# Designing a minibinder against a Flavobacterium immunity protein

The target is an Immunity protein 63 domain-containing protein from Flavobacterium, possibly a single domain of it.

Target sequence: MQYIIRNRIDNEGKMYRVDIDFIPENLSLSAFFSQINLIYYPDFIIDIYSSSSTGYEYISLRMFSDIDWEDQLWIKSVMGRELCLGEIFLHHEFMGDNIISESLFDKILYDYSIKILDTYKEDNNLNNDYINWYQDENGKKNLHWKKDMIHSLSKLSQKIALEKK

Starting binder: SEFLEKLRAAIKAEEEELANSDLTNKEKRELFLEFLKVEYLKVDKHFKETGDYDEFKENVRELLRAKKEFLEKYPENQ

Folding the sequences together gives this model.
């Protein structure tokens, strides 16, 4: 499986949104990554570092190490088989479901997250009001987001290094 | 918003078409889920063009509401 991570340009010729495309095409997997909530992104990375199941509104992720028999029944009903050791189940409410190895997912997430961080690390990119991803639900900026991203990516990198062994 | 009103109108039209059909509940559910997938792609494209995250969240929540209500109305075992 190959993937391409890139920025997109909005209707005003400015936008630095990050998308991922897979070869062969996998629209549900692409949708999963592109819709990770930017405000809670560092927390999502920490969940993945911890091999913890997680989710947000219309996407969810189930780790083999963190599921019960009811989850396995659900996964079997939609995928035609149970989740196995070292696999994760990805659910998108509209675009469909996927099973992917945890080590591959972690590597893709790291690469995607580096692109996210690079896209928004400069102050001029942070003044892009049409995303408002620095702000919480009350419009206040998250001044620790970059620090939290760097910290969480350091943790994920440690996990990935262990997976190579 | 104008996009959301168009979305609601599209959902209502599809619900009415399926309600007036002689399809099984299983067939109605499958067609409605495929319809919602297409509408999600439109919502996602609109978001990618506008960057308006608050509008995007509202549109996605409308799709979630429509999915839940439709599947409850047409249970697969009936």
């Amino acid at each position: 499986m190959q993937y391409i991570i890139r920025n997109r340009i909005d209707n005003e010729g400015k936008m630095y949104r990050v998308d991922i495309d897979f070869i062969p095409e996998n629209l549900s997997l692409s949708a999963f990554f592109s819709q990770i909530n930017l405000i809670y992104y560092p927390d999502f990375i920490i969940d993945i570092y911890s091999s913890s199941s997680t989710g947000y509104e219309y996407i969810s992720l189930r780790m083999f190490s963190d599921i019960d028999w009811e989850d396995q029944l659900w996964i079997k009903s939609v995928m035609g088989r149970e989740l196995c050791l070292g696999e994760i189940f990805l659910h998108h409410e509209f675009m469909g479901d996927n099973i992917i190895s945890e080590s591959l997912f972690d590597k893709i997430l790291y690469d995607y997250s580096i692109k996210i961080l690079d896209t928004y690390k400069e102050d001029n990119n942070l003044n892009n009001d049409y995303i408002n991803w620095y702000q919480d639900e009350n419009g206040k900026k998250n001044l620790h987001w970059k620090k939290d991203m760097i910290h969480s990516l350091s943790k994920l990198s440690q996990k990935i290094a262990l997976e190579k062994k | 918003s104008e996009f959301l009103e168009k979305l609601r109108a599209a959902i209502k039209a599809e619900e009415e078409e399926l309600a007036n059909s002689d399809l099984t509940n299983k067939e109605k559910r499958e067609l409605f889920l495929e319809f919602l997938k297409v509408e999600y792609l439109k919502v996602d494209k609109h978001f990618k063009e506008t960057g308006d995250y608050d509008e995007f969240k509202e549109n996605v929540r409308e799709l979630l509401r429509a999915k839940k209500e439709f599947l409850e109305k047409y249970p697969e075992n009936q």

This 78-residue binder meets the target with its second and third helices. On helix 2, Lys37, Tyr40 and Leu41 rest against target Met95, and Tyr40 hydrogen-bonds to target His92. Helix 3 lies along target Glu57, Tyr58, Glu93 and Phe94.

All structures and outcomes here are computed, and none is measured. Each variant is compared with the parent sequence, the best design so far, and its mutations are carried forward only where stated. Residues belong to the binder unless marked as the target's.

## Variant 1

Problem: Does Arg65Lys make the predicted binder–target association less stable?

Solution: No, predicted stability is about the same. This helix 3 position keeps its positive charge, and neither side chain makes steady contact with the target.

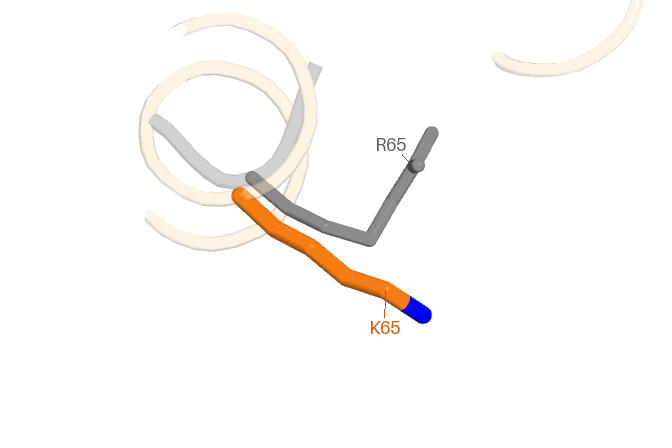
Arg65Lys, with the old side chain gray and the new one orange; target residues, blue in these close-ups, are too distant to appear. Dashes in these pictures mark polar contacts in a single prediction; some don't hold up in repeat predictions, and the text doesn't count them.

## Variant 2

Problem: A colleague expects Gly51Val+Val60Leu to bind more poorly than the parent sequence. Do the predictions agree?

Solution: Yes, predicted binding is far poorer, and the binder cannot be placed reliably. In the parent, loop residue Gly51 grazes target Arg17, Tyr130 and Ile131, while Val60 on helix 3 sits against target Tyr58. Valine may strain the loop, or leucine may crowd the tyrosine.

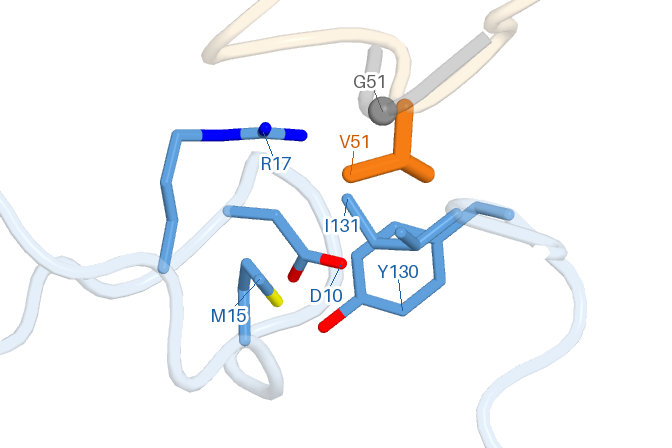
Gly51Val, laid onto the parent's pose, with target Arg17, Tyr130 and Ile131.

## Variant 3

Problem: Can you tell me if Glu14Tyr+Arg65Lys compromises predicted binding?

Solution: No, modelled binding is intact. Position 14 on helix 1, like position 65, has no lasting target contact before or after, so the new aromatic ring finds no partner there.

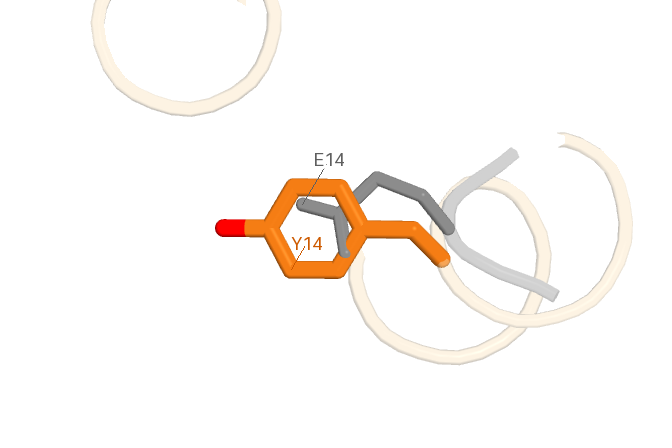
Glu14Tyr, with no target residue near enough to draw.

## Variant 4

Problem: Does Leu63Phe+Leu64Glu destabilize the modelled association?

Solution: Yes, the predicted association is far less stable, with no dependable pose. Both helix 3 leucines originally touch target Phe94, and Leu64 also meets target Tyr58 and Glu93. Glutamate would bring a negative charge beside aromatic rings and another acid, while phenylalanine may be too bulky.

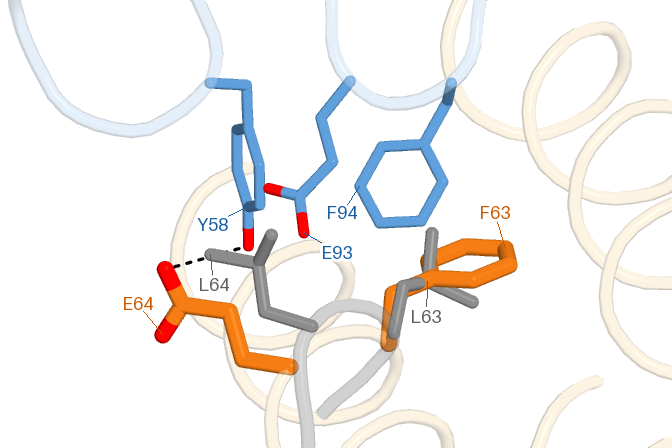
Leu63Phe+Leu64Glu with target Tyr58, Glu93 and Phe94.

## Variant 5

Problem: Is my colleague right to expect weaker binding from Leu41His+Phe47Trp+Glu49Met?

Solution: Yes, predicted binding is weaker. On helix 2, His41 still meets target Met95, but is more polar than leucine. Trp47 leans on target Gln35, whereas Phe47 lay against target Arg17. Met49 only brushes target Asp10 and Asn11, losing the backbone hydrogen bond to the latter. Any of these could contribute.

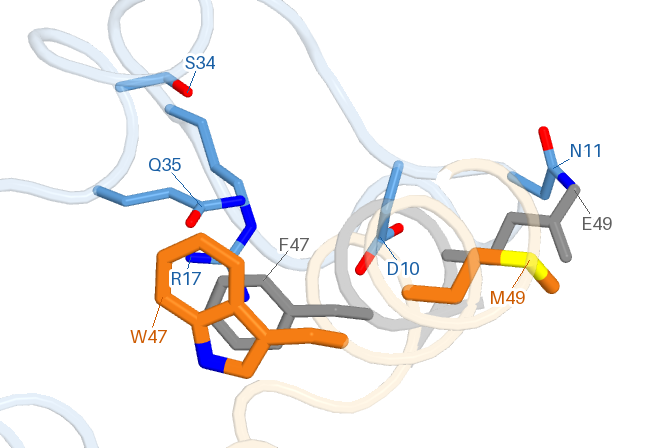
Phe47Trp+Glu49Met with target Asp10, Asn11, Arg17 and Gln35.

## Variant 6

Problem: Is predicted binding compromised by Leu36Tyr+Phe47Leu?

Solution: Yes, severely, and the model finds no convincing placement. In the parent, Leu36 on helix 2 just reaches target Phe94, where tyrosine may not fit. Leu47 also lacks the flat ring that lay against target Arg17.

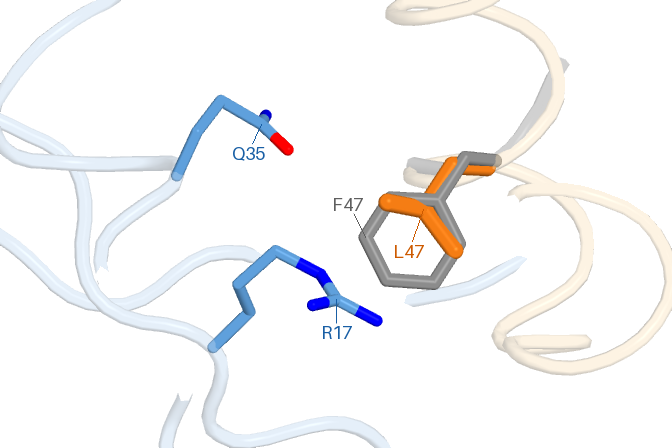
Phe47Leu, laid onto the parent's pose, with target Arg17 and Gln35.

## Variant 7

Problem: Does Asp44Leu make the computed association less stable?

Solution: No, computed stability is about the same. This helix 2 position trades a hydrogen bond to target Gln35 for packing against target Ala31, Ser34 and Gln35. The gain and loss may roughly cancel.

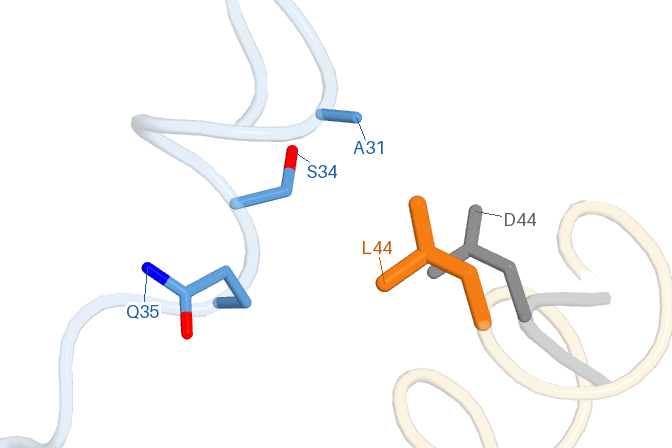
Asp44Leu with target Ala31, Ser34 and Gln35.

## Variant 8

Problem: My colleague thinks Leu36Met+Tyr53Glu+Lys67Tyr binds more poorly than the parent sequence. What do the predictions say?

Solution: They side with your colleague. The pose shifts, and Met36 and Tyr67 both settle against target Phe94. However, helix 3 loses Tyr53's hydrogen bond to target Asn37, which Glu53 only skims, and Lys67's salt bridge and backbone hydrogen bond to target Glu93. The added packing apparently fails to compensate.

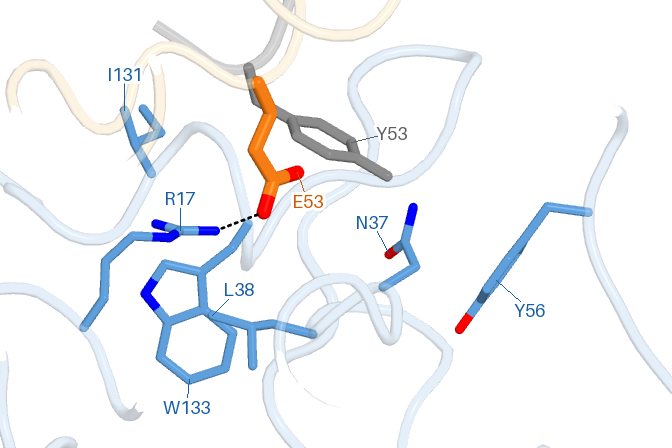
Tyr53Glu with target Arg17, Asn37 and Trp133.

## Variant 9

Problem: Would Lys48Arg+Arg61Ser+Leu63Lys compromise modelled binding?

Solution: Yes, modelled binding is far worse, and the pose becomes uncertain. In the parent, Lys48 on helix 2 contacts target Arg8, Arg61 on helix 3 forms a salt bridge with target Glu57, and Leu63 meets target Phe94. Arg48 keeps the charge, but serine cannot form that bridge, and Lys63 puts a charge at a hydrophobic contact. Their separate effects are unknown.

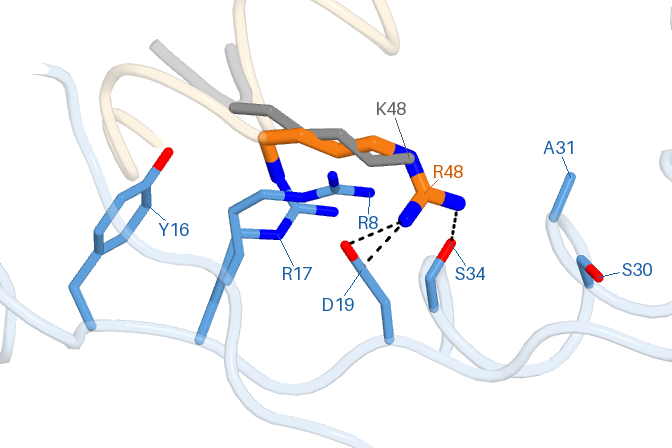
Lys48Arg with target Arg8, Arg17 and Asp19.

## Variant 10

Problem: Does Glu49Asp+Lys57Met+Glu72Asp lower the predicted stability of the complex?

Solution: No, the predicted association becomes more stable, and this variant becomes the parent sequence. On helix 3, Met57 lies against target Glu57 and Tyr58, where lysine had no steady contact. Asp49 loses the backbone hydrogen bond to target Asn11, and position 72 stays off the interface. Methionine's flexible, nonpolar side chain is a plausible source of the gain, though it is not tested alone.

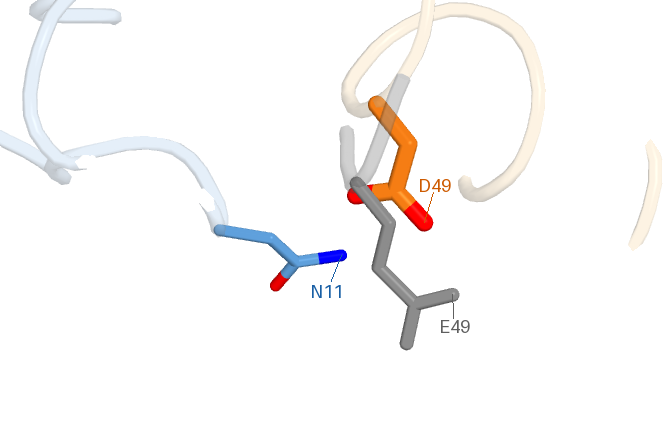
Glu49Asp with target Asn11.

## Variant 11

Problem: Is Leu7Met+Asp44Glu predicted to bind more poorly, as my colleague suspects?

Solution: No, predicted binding is comparable. Position 7 on helix 1 stays clear of the target. The longer Glu44 hydrogen-bonds to target Ser34 instead of Gln35, probably an even exchange, and Met57 loses touch with target Glu57.

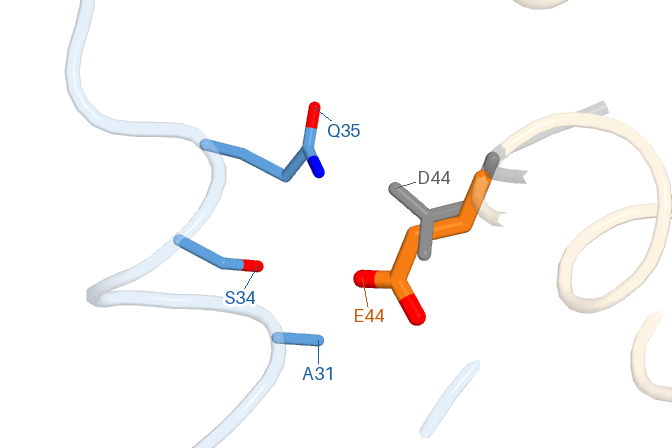
Asp44Glu with target Ala31, Ser34 and Gln35.

## Variant 12

Problem: Can you tell me if restoring glutamate with Asp49Glu compromises predicted binding?

Solution: No, it remains intact in the model. Asp49 only grazes target Asn11, and Glu49 makes no steady contact. This suggests that aspartate here does not account for the gain in variant 10.

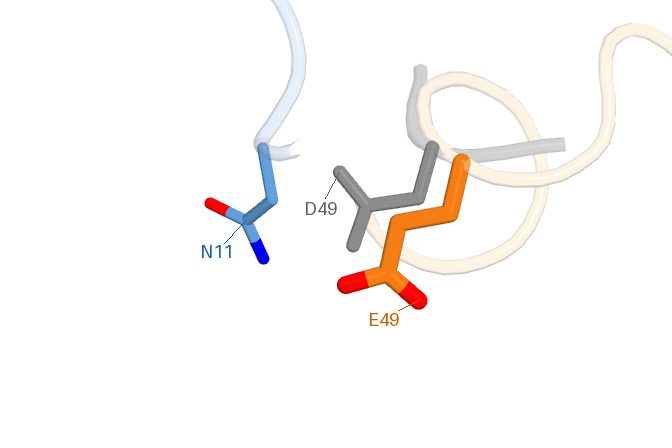
Asp49Glu with target Asn11.

## Variant 13

Problem: Does Arg61Ala+Lys67Glu make the modelled association less stable?

Solution: Yes, it is predicted to be less stable. Ala61 gives up the salt bridge to target Glu57, and Glu67 replaces the one to target Glu93 with a close approach of like charges. Both changes plausibly spoil the charge match along helix 3.

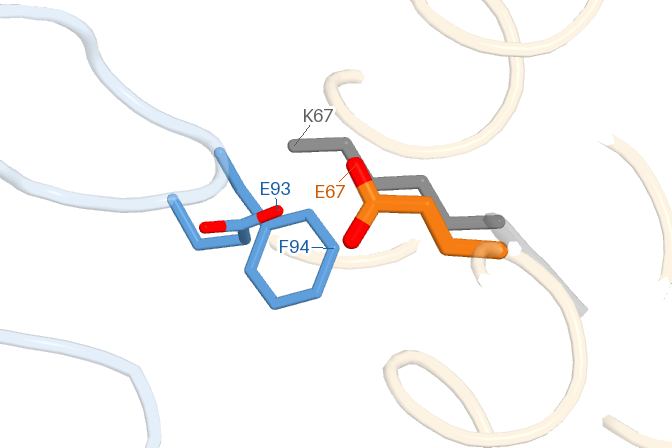
Lys67Glu with target Glu93 and Phe94.

## Variant 14

Problem: A colleague expects poorer binding from Leu64Arg+Lys67Ala. Would you agree?

Solution: Yes, predicted binding is poorer. Arg64 forms salt bridges with target Glu57 and Glu93 but loses leucine's packing on target Tyr58, and Ala67 lets go of target Glu93. The new bridges apparently cannot replace what is lost.

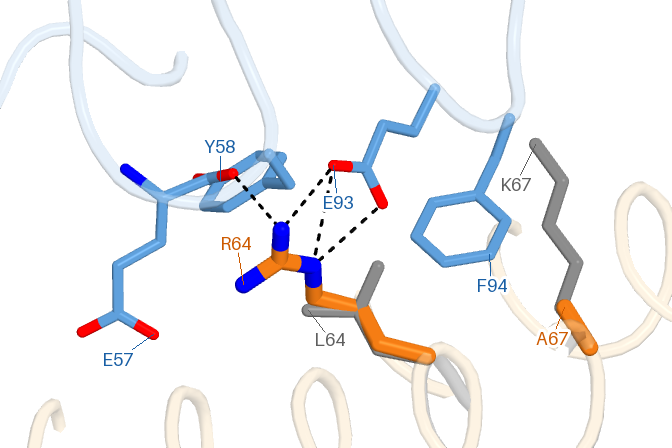
Leu64Arg+Lys67Ala with target Glu57, Tyr58, Glu93 and Phe94.

## Variant 15

Problem: Does Asp44Leu+Asp49Glu compromise computed binding?

Solution: It doesn't; it strengthens predicted binding, and this variant becomes the parent sequence. Leu44 trades the hydrogen bond to target Gln35 for packing on target Ala31 and Ser34, and Glu49 rests against target Asn11. Lys48 moves from target Arg17 to Asp19, while Tyr53 loses its hydrogen bond to target Asn37. Each mutation alone changed little (Asp44Leu on the earlier parent), so the gain may depend on the combination or the background.

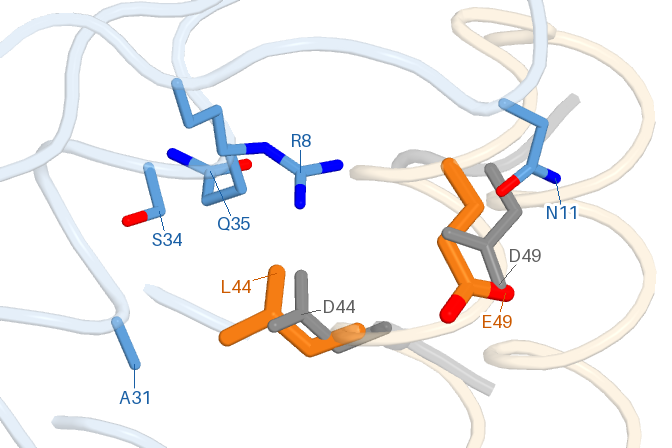
Asp44Leu+Asp49Glu with target Asn11, Ala31, Ser34 and Gln35.

## Variant 16

Problem: On this parent sequence, does Arg65Lys make the predicted association less stable?

Solution: No, it becomes more stable in the model, and the mutation is kept. Neither residue steadily touches the target, so contacts do not explain the gain, and the same mutation made little difference in variant 1.

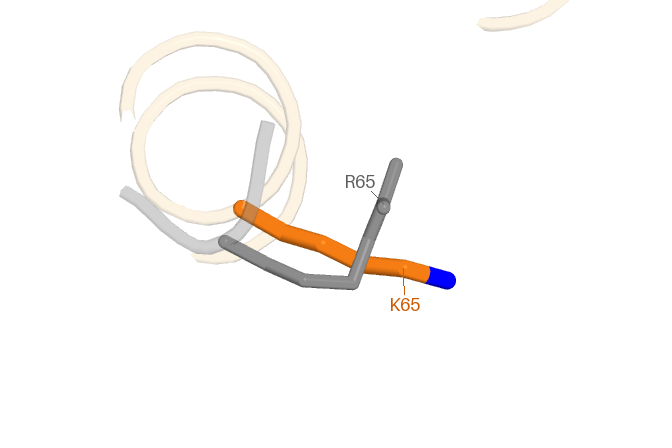
Arg65Lys, with no target residue close enough to show.

## The final design

Variant 16 is the best overall, carrying Asp44Leu+Lys57Met+Arg65Lys+Glu72Asp relative to the start. Its predicted binding is far better than the starting design's, and its interface is modelled with confidence.

Final binder: SEFLEKLRAAIKAEEEELANSDLTNKEKRELFLEFLKVEYLKVLKHFKETGDYDEFMENVRELLKAKKEFLDKYPENQ

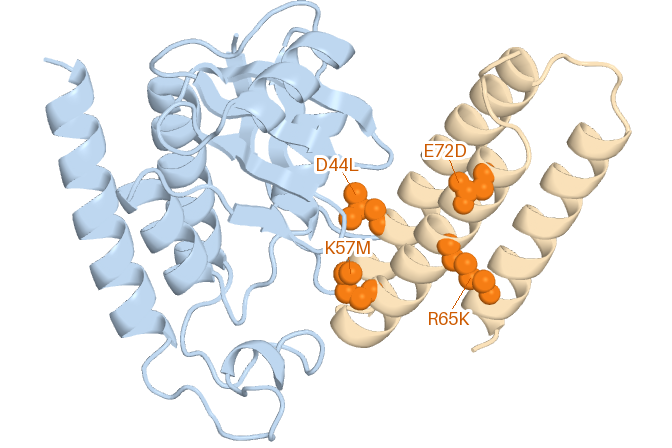
The final complex, with the target pale blue, the binder pale orange and side chains that differ from the start as orange spheres.

## What this target wants

The predictions favor a mostly nonpolar face over target Tyr58, Phe94 and Met95. Helix 3 supplies Phe56, Met57, Val60, Leu63 and Leu64. Helix 2 adds Lys37, Leu41 and Tyr40, whose ring packs while its hydroxyl can hydrogen-bond to target Tyr58 and His92. Tyr53 rests on target Asn37, and Leu44 on target Ala31, Ser34 and Gln35, although acids are also tolerated at 44.

Around this face, the predictions favor positive side chains opposite the target's acids: Lys48 with target Asp19, Arg61 with target Glu57 and Lys67 with target Glu93.

They disfavor charges at 63 or 64, loss of the positive charge at 61 or 67, replacement of Phe47, and added bulk at 36, 51, 60 or 63. These cautions all come from combined mutations, so none is established for a single position.